Interviewer: What surface does the binder cover on its target, the PTS sugar transporter subunit IIA from Mammaliicoccus?

Designer: A stretch of loops and flanking helices, with hydrophobic side chains bordered by polar and charged ones. The binder starts with a helix across this surface and its strands alongside. Every structure and outcome here comes from a computer model, not from laboratory measurement.

Interviewer: The target sequence is: MIQKFLYNHVLEENMALEQYSSFFSQYCSEHAFNYIEEPITKHQLYQLLIKQLSIKEEPCFEEKLKRQLRYREELSTVVFSDEVAVPHTAQPVGDYSSIAVALVPGGVYWNEQFPNIKLIIMLSPSKYNDNELKTIIDIIVNLIDSDDKISELMNCKDYNSFKNYMIGQYHK

The starting binder is: MKLKYRRIRVESEVETKNGEIRRFSVTVVVAVNEDSDEIDDSYVILEVEFAVLKERHKILKEE

Folding the sequences together gives this model.
Amino acid sequence: MIQKFLYNHVLEENMALEQYSSFFSQYCSEHAFNYIEEPITKHQLYQLLIKQLSIKEEPCFEEKLKRQLRYREELSTVVFSDEVAVPHTAQPVGDYSSIAVALVPGGVYWNEQFPNIKLIIMLSPSKYNDNELKTIIDIIVNLIDSDDKISELMNCKDYNSFKNYMIGQYHK
Amino acid sequence: MKLKYRRIRVESEVETKNGEIRRFSVTVVVAVNEDSDEIDDSYVILEVEFAVLKERHKILKEE
């Protein structure tokens, strides 16, 4: 059965920049940020990001995360645009949302249609509705509207440069 | 846990650079709890946003 929904996407604009900056650091921490200049395969990248998201979690979290990422990708693509992929789980794995990021200026081969993915954002969403995570996702979408912004992002070689750039993209 | 899947048709709109309002629809496949026929609202919102924003991006790029 196909159900019909009308979706009206509205960015929540009342969050203060200071609150956004704090929530960004909470969801996307330094230990899960990567700037990778060397060639890396999609498989190697997934192993790295999954390990980073699993560091502070229960022993069973990593296997659950791997499985839920695989299940989600079997449903439909996680590629968002020619240069951006957003791997995420089919079902929640943990009680808290978390994000791992990789910037790969040389690109990651995903498949023949998307041979040059440069921004990878792996999401492990919690089972709770998380408006702060949605705000971060909306900032990411604003980035992909411009090839110049993706190119500028590839100059952010450390976490603080990356964080400051992403906060700067937040609309007040 | 075994995943059931449900298809959701979502309708939305986007304003192009020319100021034209383009209406579009996407079909979203979401996982649901096998023990209920109900969609998990929190996860559905994520998948709907991903699909709608991806389609909006595609439309705006084609201009």

Each variant is compared with the baseline, the best design so far, and replaces it only by improving on it. What does I8F do, in the binder's first strand?

Designer: It is predicted to strengthen binding greatly, and becomes the baseline. I8 rests against target F5, yet F8 has no lasting target contact. Meanwhile, binder L46 trades target P125 for H88 and L123, and binder E47 gains packing against H88. The benefit may be indirect, through a reseated helix.

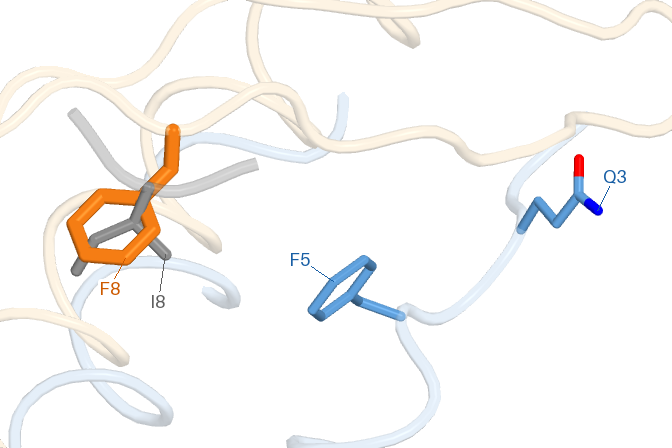
I8F near target Q3 and F5, with the old side chain gray, the new one orange and target residues blue. The close-ups each come from a single predicted structure, whose polar contacts are dashed; only those that persist from model to model count as bonds in the text.

Interviewer: And Y5A in that strand, with R56K in the helix?

Designer: The pair is predicted to weaken binding. Binder Y5 lies against target L75, which the small alanine hardly reaches, while neither residue at 56 holds a contact. Lost hydrophobic cover is a plausible cause, though the changes aren't separated.

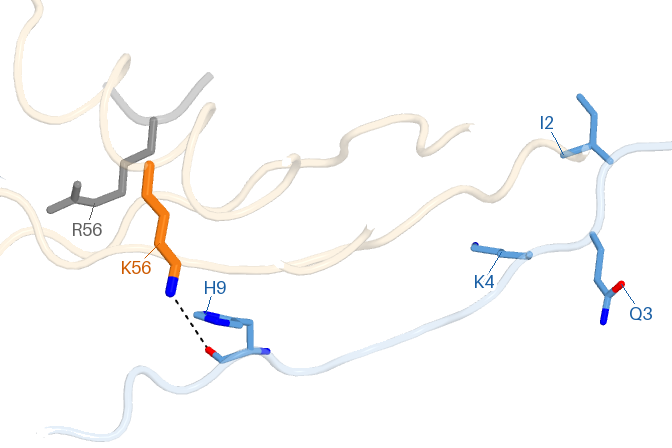
R56K with target I2, Q3, K4 and H9.

Interviewer: What about L3S, A31M and H57L together?

Designer: They are predicted to weaken binding. Serine gives up the binder's loop contact with target Y71. Methionine, in the second strand, reaches Y71 but loses a backbone hydrogen bond to target Q91. Leucine keeps the helix against target F80 but cannot hydrogen-bond to D147 as histidine does. Any of these could contribute.

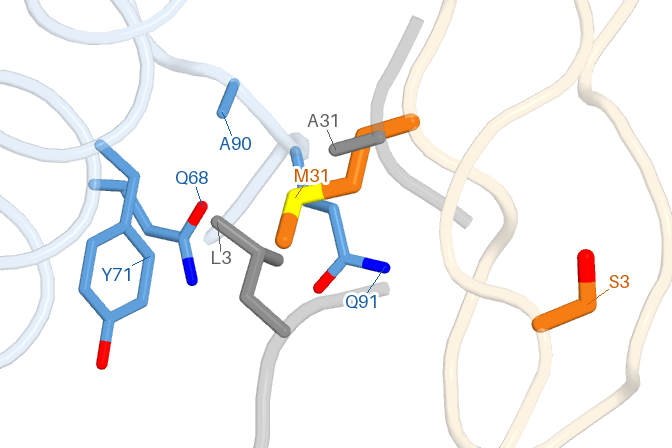
A31M and L3S with target Q68, Y71, A90 and Q91.

Interviewer: How do Y43R and E47A fare in the helix?

Designer: Binding is predicted to weaken sharply, and the model cannot place the binder reliably. In the baseline, Y43 covers target T89 through P92 and P125, while E47 forms a salt bridge with target R72 and a hydrogen bond with H88. Removing that acid and adding a positive charge nearby may suit R72 poorly.

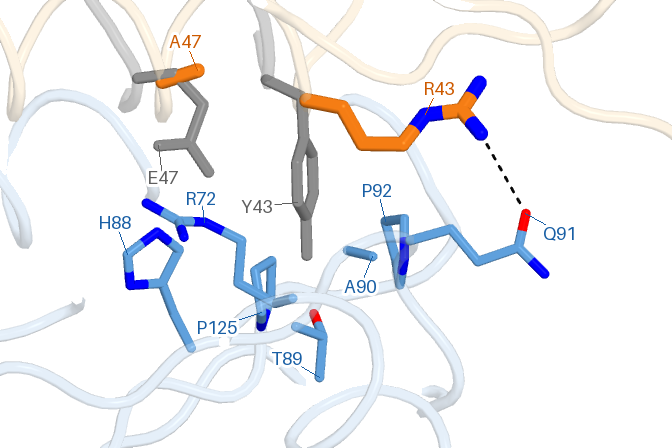
Y43R and E47A with target R72, H88, T89, A90, Q91, P92 and P125.

Interviewer: What happens with V14Y and A31Q, one in each strand?

Designer: This variant is predicted to weaken binding considerably. Position 14 has no stable target contact either way. Binder A31 nestles against target A90 and Q91; glutamine keeps the backbone hydrogen bond but lies against target L75, which binder V29 loses. A longer side chain may fit badly here, though V14Y could also matter.

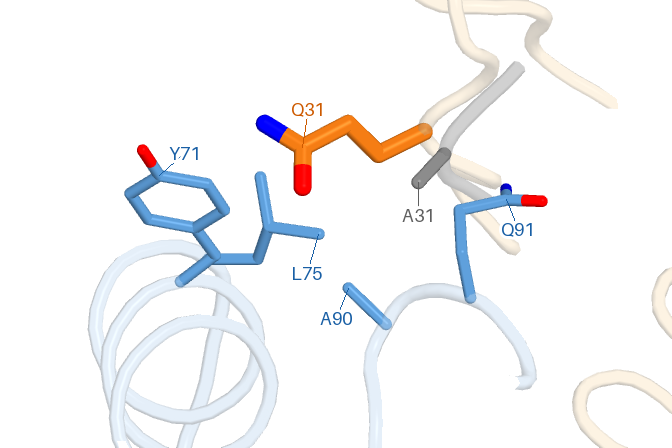
A31Q with target Y71, L75, A90 and Q91.

Interviewer: And E11R alone, in the first strand?

Designer: The charge reversal is predicted to weaken binding greatly. Neither side chain holds on to the target, but the binder shifts, losing packing between its E49 and target Y7, and its H57 and target F80. The contacts don't explain why it moves.

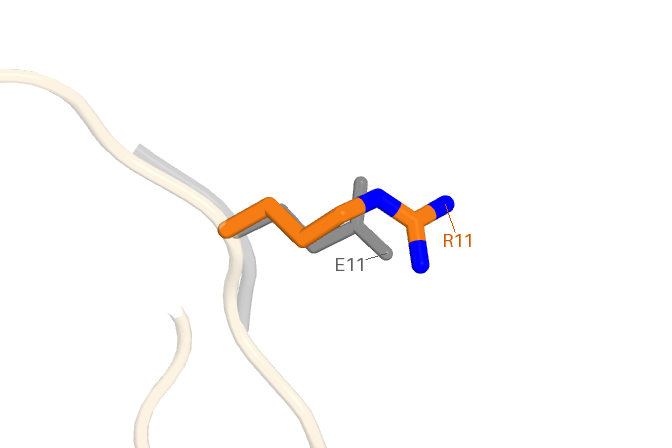
E11R, with no target residue close enough to draw.

Interviewer: What does F50W do, in the middle of the helix?

Designer: It is predicted to weaken binding markedly. F50 sits among target V78, F80 and V86. Tryptophan keeps these and adds H88, but binder L46 loses target H88 and L123, and binder A31 loses A90. The larger ring probably disturbs the fit around it.

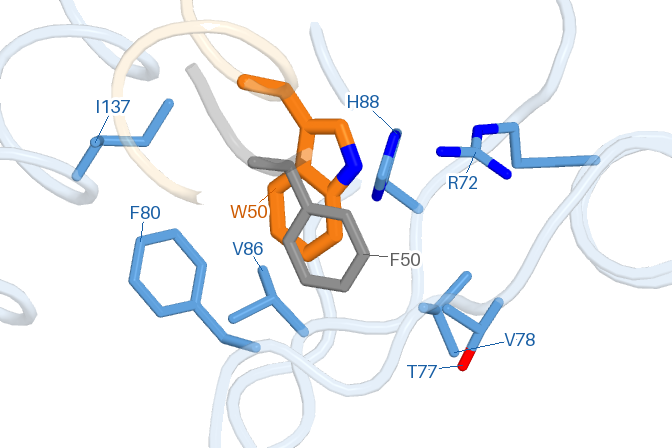
F50W with target R72, T77, V78, F80, V86, H88 and I137.

Interviewer: How about S36T in a loop, with K54R in the helix?

Designer: Together they are predicted to strengthen binding, and both enter the baseline. Arginine keeps lysine's contact with target F80 and also reaches T77. Position 36 makes no persistent contact, but nearby binder E34 and D40 gain target Q91 and P92, respectively. Either arginine's reach or a resettled loop could be responsible.

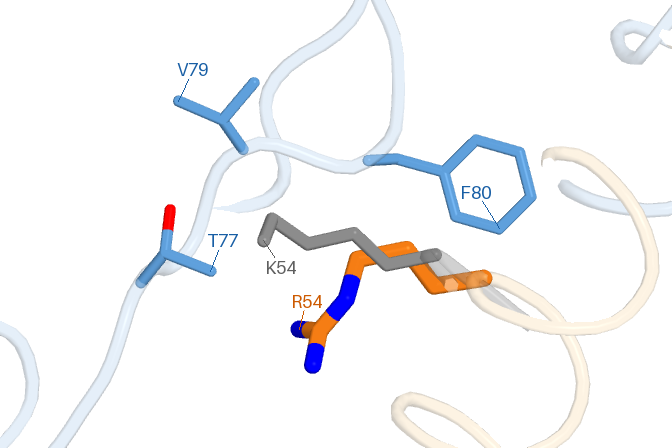
K54R with target T77, V79 and F80.

Interviewer: And R56S with K61R, further along the helix?

Designer: Predicted binding stays about the same. Position 56 has no regular partner before or after, and arginine at 61 keeps lysine's salt bridges to target D82 and D147. Either positive side chain seems to suit those acids.

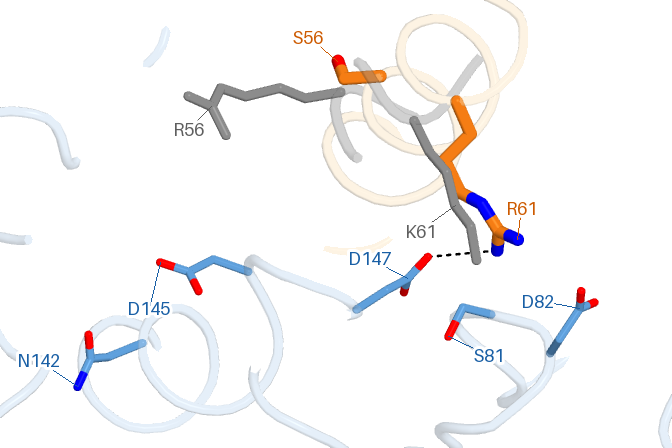
K61R and R56S with target S81, D82, N142, D145 and D147.

Interviewer: What comes of M1H and R7E, near the binder's N-terminus?

Designer: They are predicted to weaken binding substantially. Binder R7 only grazes target Q3, and neither new residue holds a contact. Yet the binder moves: its L3 leaves target L75, and its E34 loses a salt bridge to R67 and a hydrogen bond to Q68. The cause of the movement is unclear.

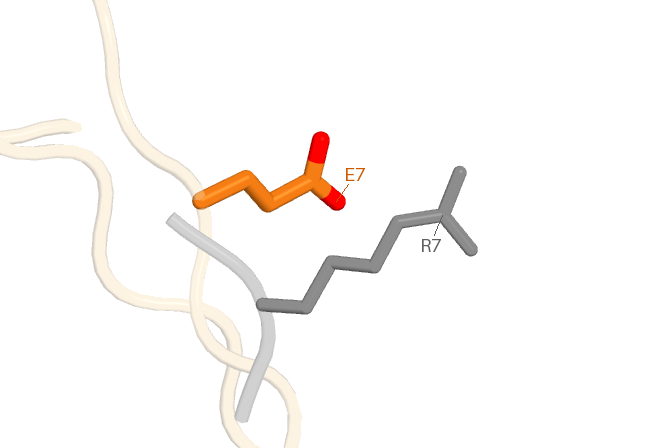
R7E, with the old binder laid onto the new pose and no target residue close enough to draw.

Interviewer: What about L3V with R9L?

Designer: They leave predicted binding essentially unchanged. Valine covers target Y71 and L75 as leucine does, so a smaller hydrophobic residue seems adequate. Position 9, in the first strand, has no consistent contact in either form.

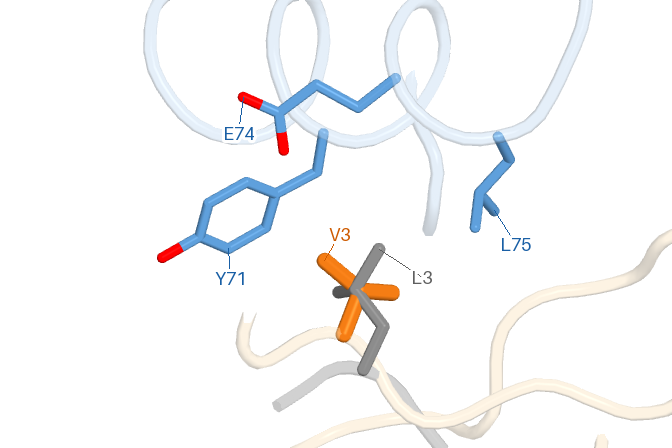
L3V with target Y71, E74 and L75.

Interviewer: And R9L by itself?

Designer: Again, little difference in binding is predicted. Here L9 forms backbone hydrogen bonds with target Q3 and F5 and leans on K4, contacts the baseline's arginine lacks. Extra contacts evidently need not improve the prediction.

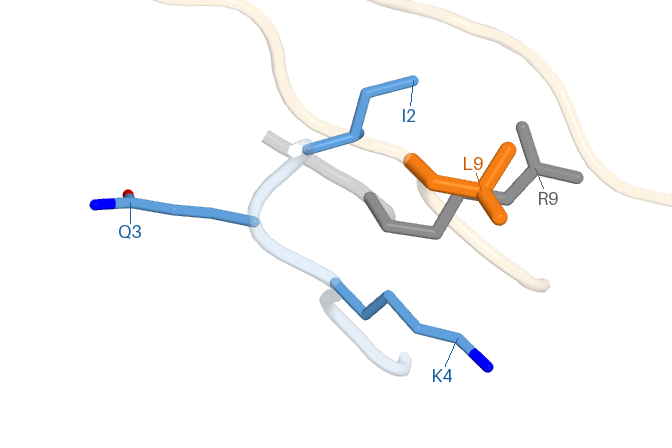
R9L with target I2, Q3 and K4.

Interviewer: How do R6W in the first strand and R54Y in the helix fare?

Designer: Binding is predicted to weaken severely, with no dependable placement of the binder. In the baseline, R6 only brushes target M1, while R54 lies against target T77 and F80. A rigid ring may not substitute for that flexible chain, but the tryptophan could also be responsible.

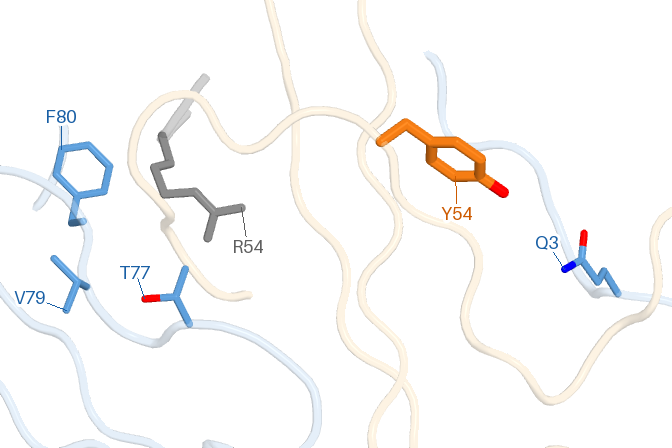
R54Y, laid onto the earlier design's pose, with target Q3, T77, V79 and F80.

Interviewer: What about combining M1H, E11R and Y43Q?

Designer: The combination is predicted to strengthen binding, so all three join the baseline. Glutamine keeps tyrosine's hydrogen bond to the target T89 backbone and its contact with A90, but gives up Q91, P92 and P125. Binder N33 and D35 now hydrogen-bond to Q91, perhaps using the vacated space. H1 has no firm contact, and R11 only skims target Y7. No single change can take the credit, and E11R's poor showing alone on an earlier baseline suggests that context matters.

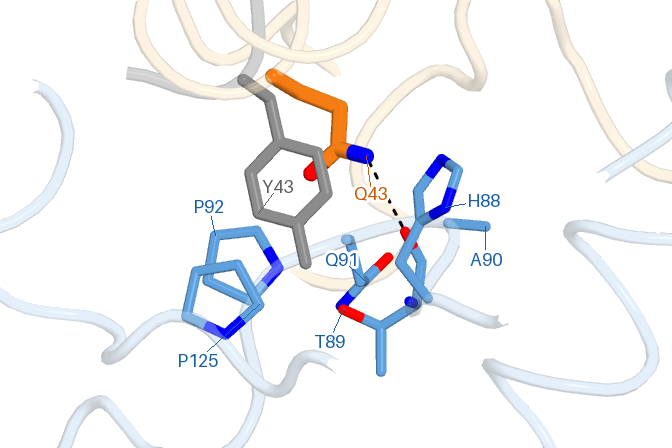
Y43Q with target H88, T89, A90, Q91, P92 and P125.

Interviewer: What does L53W do in the helix?

Designer: It has little predicted effect on binding. Tryptophan keeps leucine's contacts with target F80 and V141 and exchanges H9 for D145. This position seems to have room for a larger hydrophobic side chain without benefiting from it.

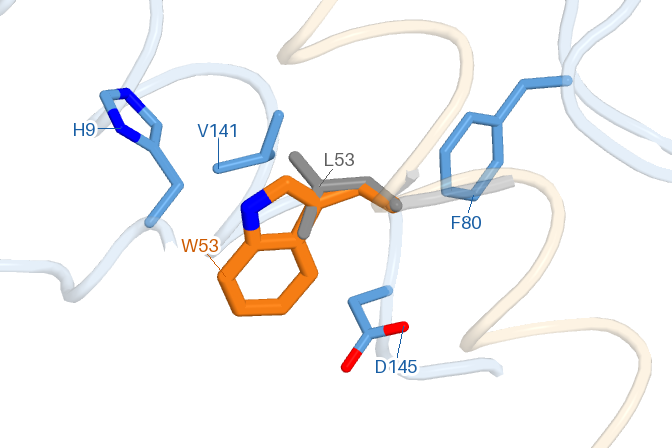
L53W with target H9, F80, V141 and D145.

Interviewer: And L3I, R7K and E49H?

Designer: Predicted binding holds roughly level. Isoleucine keeps target Y71 and L75 and adds E74, while binder position 7 stays without a partner. In the helix, histidine retains target I137 but loses glutamate's hydrogen bond to target Y7. That bond may be dispensable, or its loss offset.

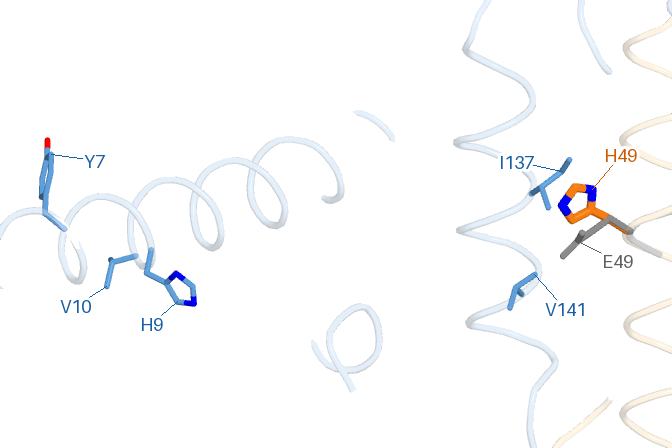
E49H with target Y7, H9, V10, I137 and V141.

Interviewer: What happens with L3N and K61I?

Designer: They are predicted to weaken binding drastically, and no reliable arrangement emerges. Polar asparagine replaces the leucine covering target Y71 and L75, while isoleucine removes the charge that pairs with target D82 and D147. Both plausibly mismatch their partners.

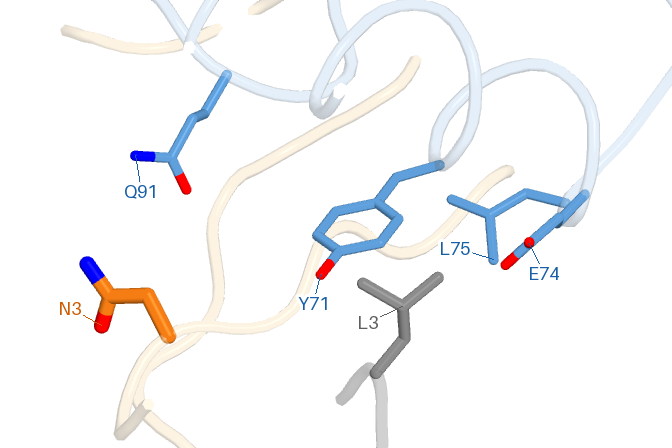
L3N, laid onto the earlier design's pose, with target Y71, E74, L75 and Q91.

Interviewer: Which design is best overall?

Designer: The one carrying M1H, I8F, E11R, S36T, Y43Q and K54R. It has a confidently modelled interface and is predicted to bind far more strongly than the start. Its sequence is: HKLKYRRFRVRSEVETKNGEIRRFSVTVVVAVNEDTDEIDDSQVILEVEFAVLRERHKILKEE

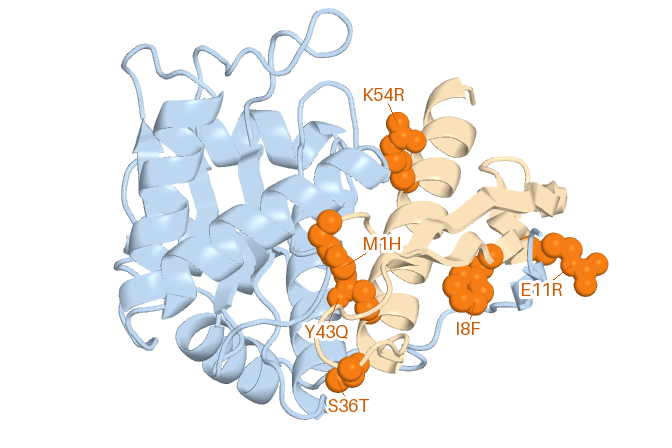
The whole final complex, with the target pale blue, the binder pale orange and side chains that differ from the start as orange spheres.

Interviewer: So what does this target want from a binder?

Designer: The predictions favor a helix with a hydrophobic center: binder L46 against target H88 and L123, F50 among V78, F80 and V86, and leucine or tryptophan at 53 against F80 and V141. Around it, they favor an acid at binder 47 facing target R72, arginine at 54 beside T77 and F80, and a positive charge at 61 for D82 and D147.

Outside the helix, they favor leucine, valine or isoleucine at binder 3 and tyrosine at 5, covering target Y71 and L75 between them, plus a small residue at 31 beside A90. Glutamine at binder 43 accompanies polar loop contacts with target Q91. Many of these preferences are inferred from contacts or grouped changes.

Avoid tryptophan at binder 50, and be wary of polar residues at 3, longer ones at 31, or lost charges at 47 and 61. Check the first strand with each new baseline: F8 improves the prediction without a stable target contact, and R11 appears in both weaker and stronger predicted binders.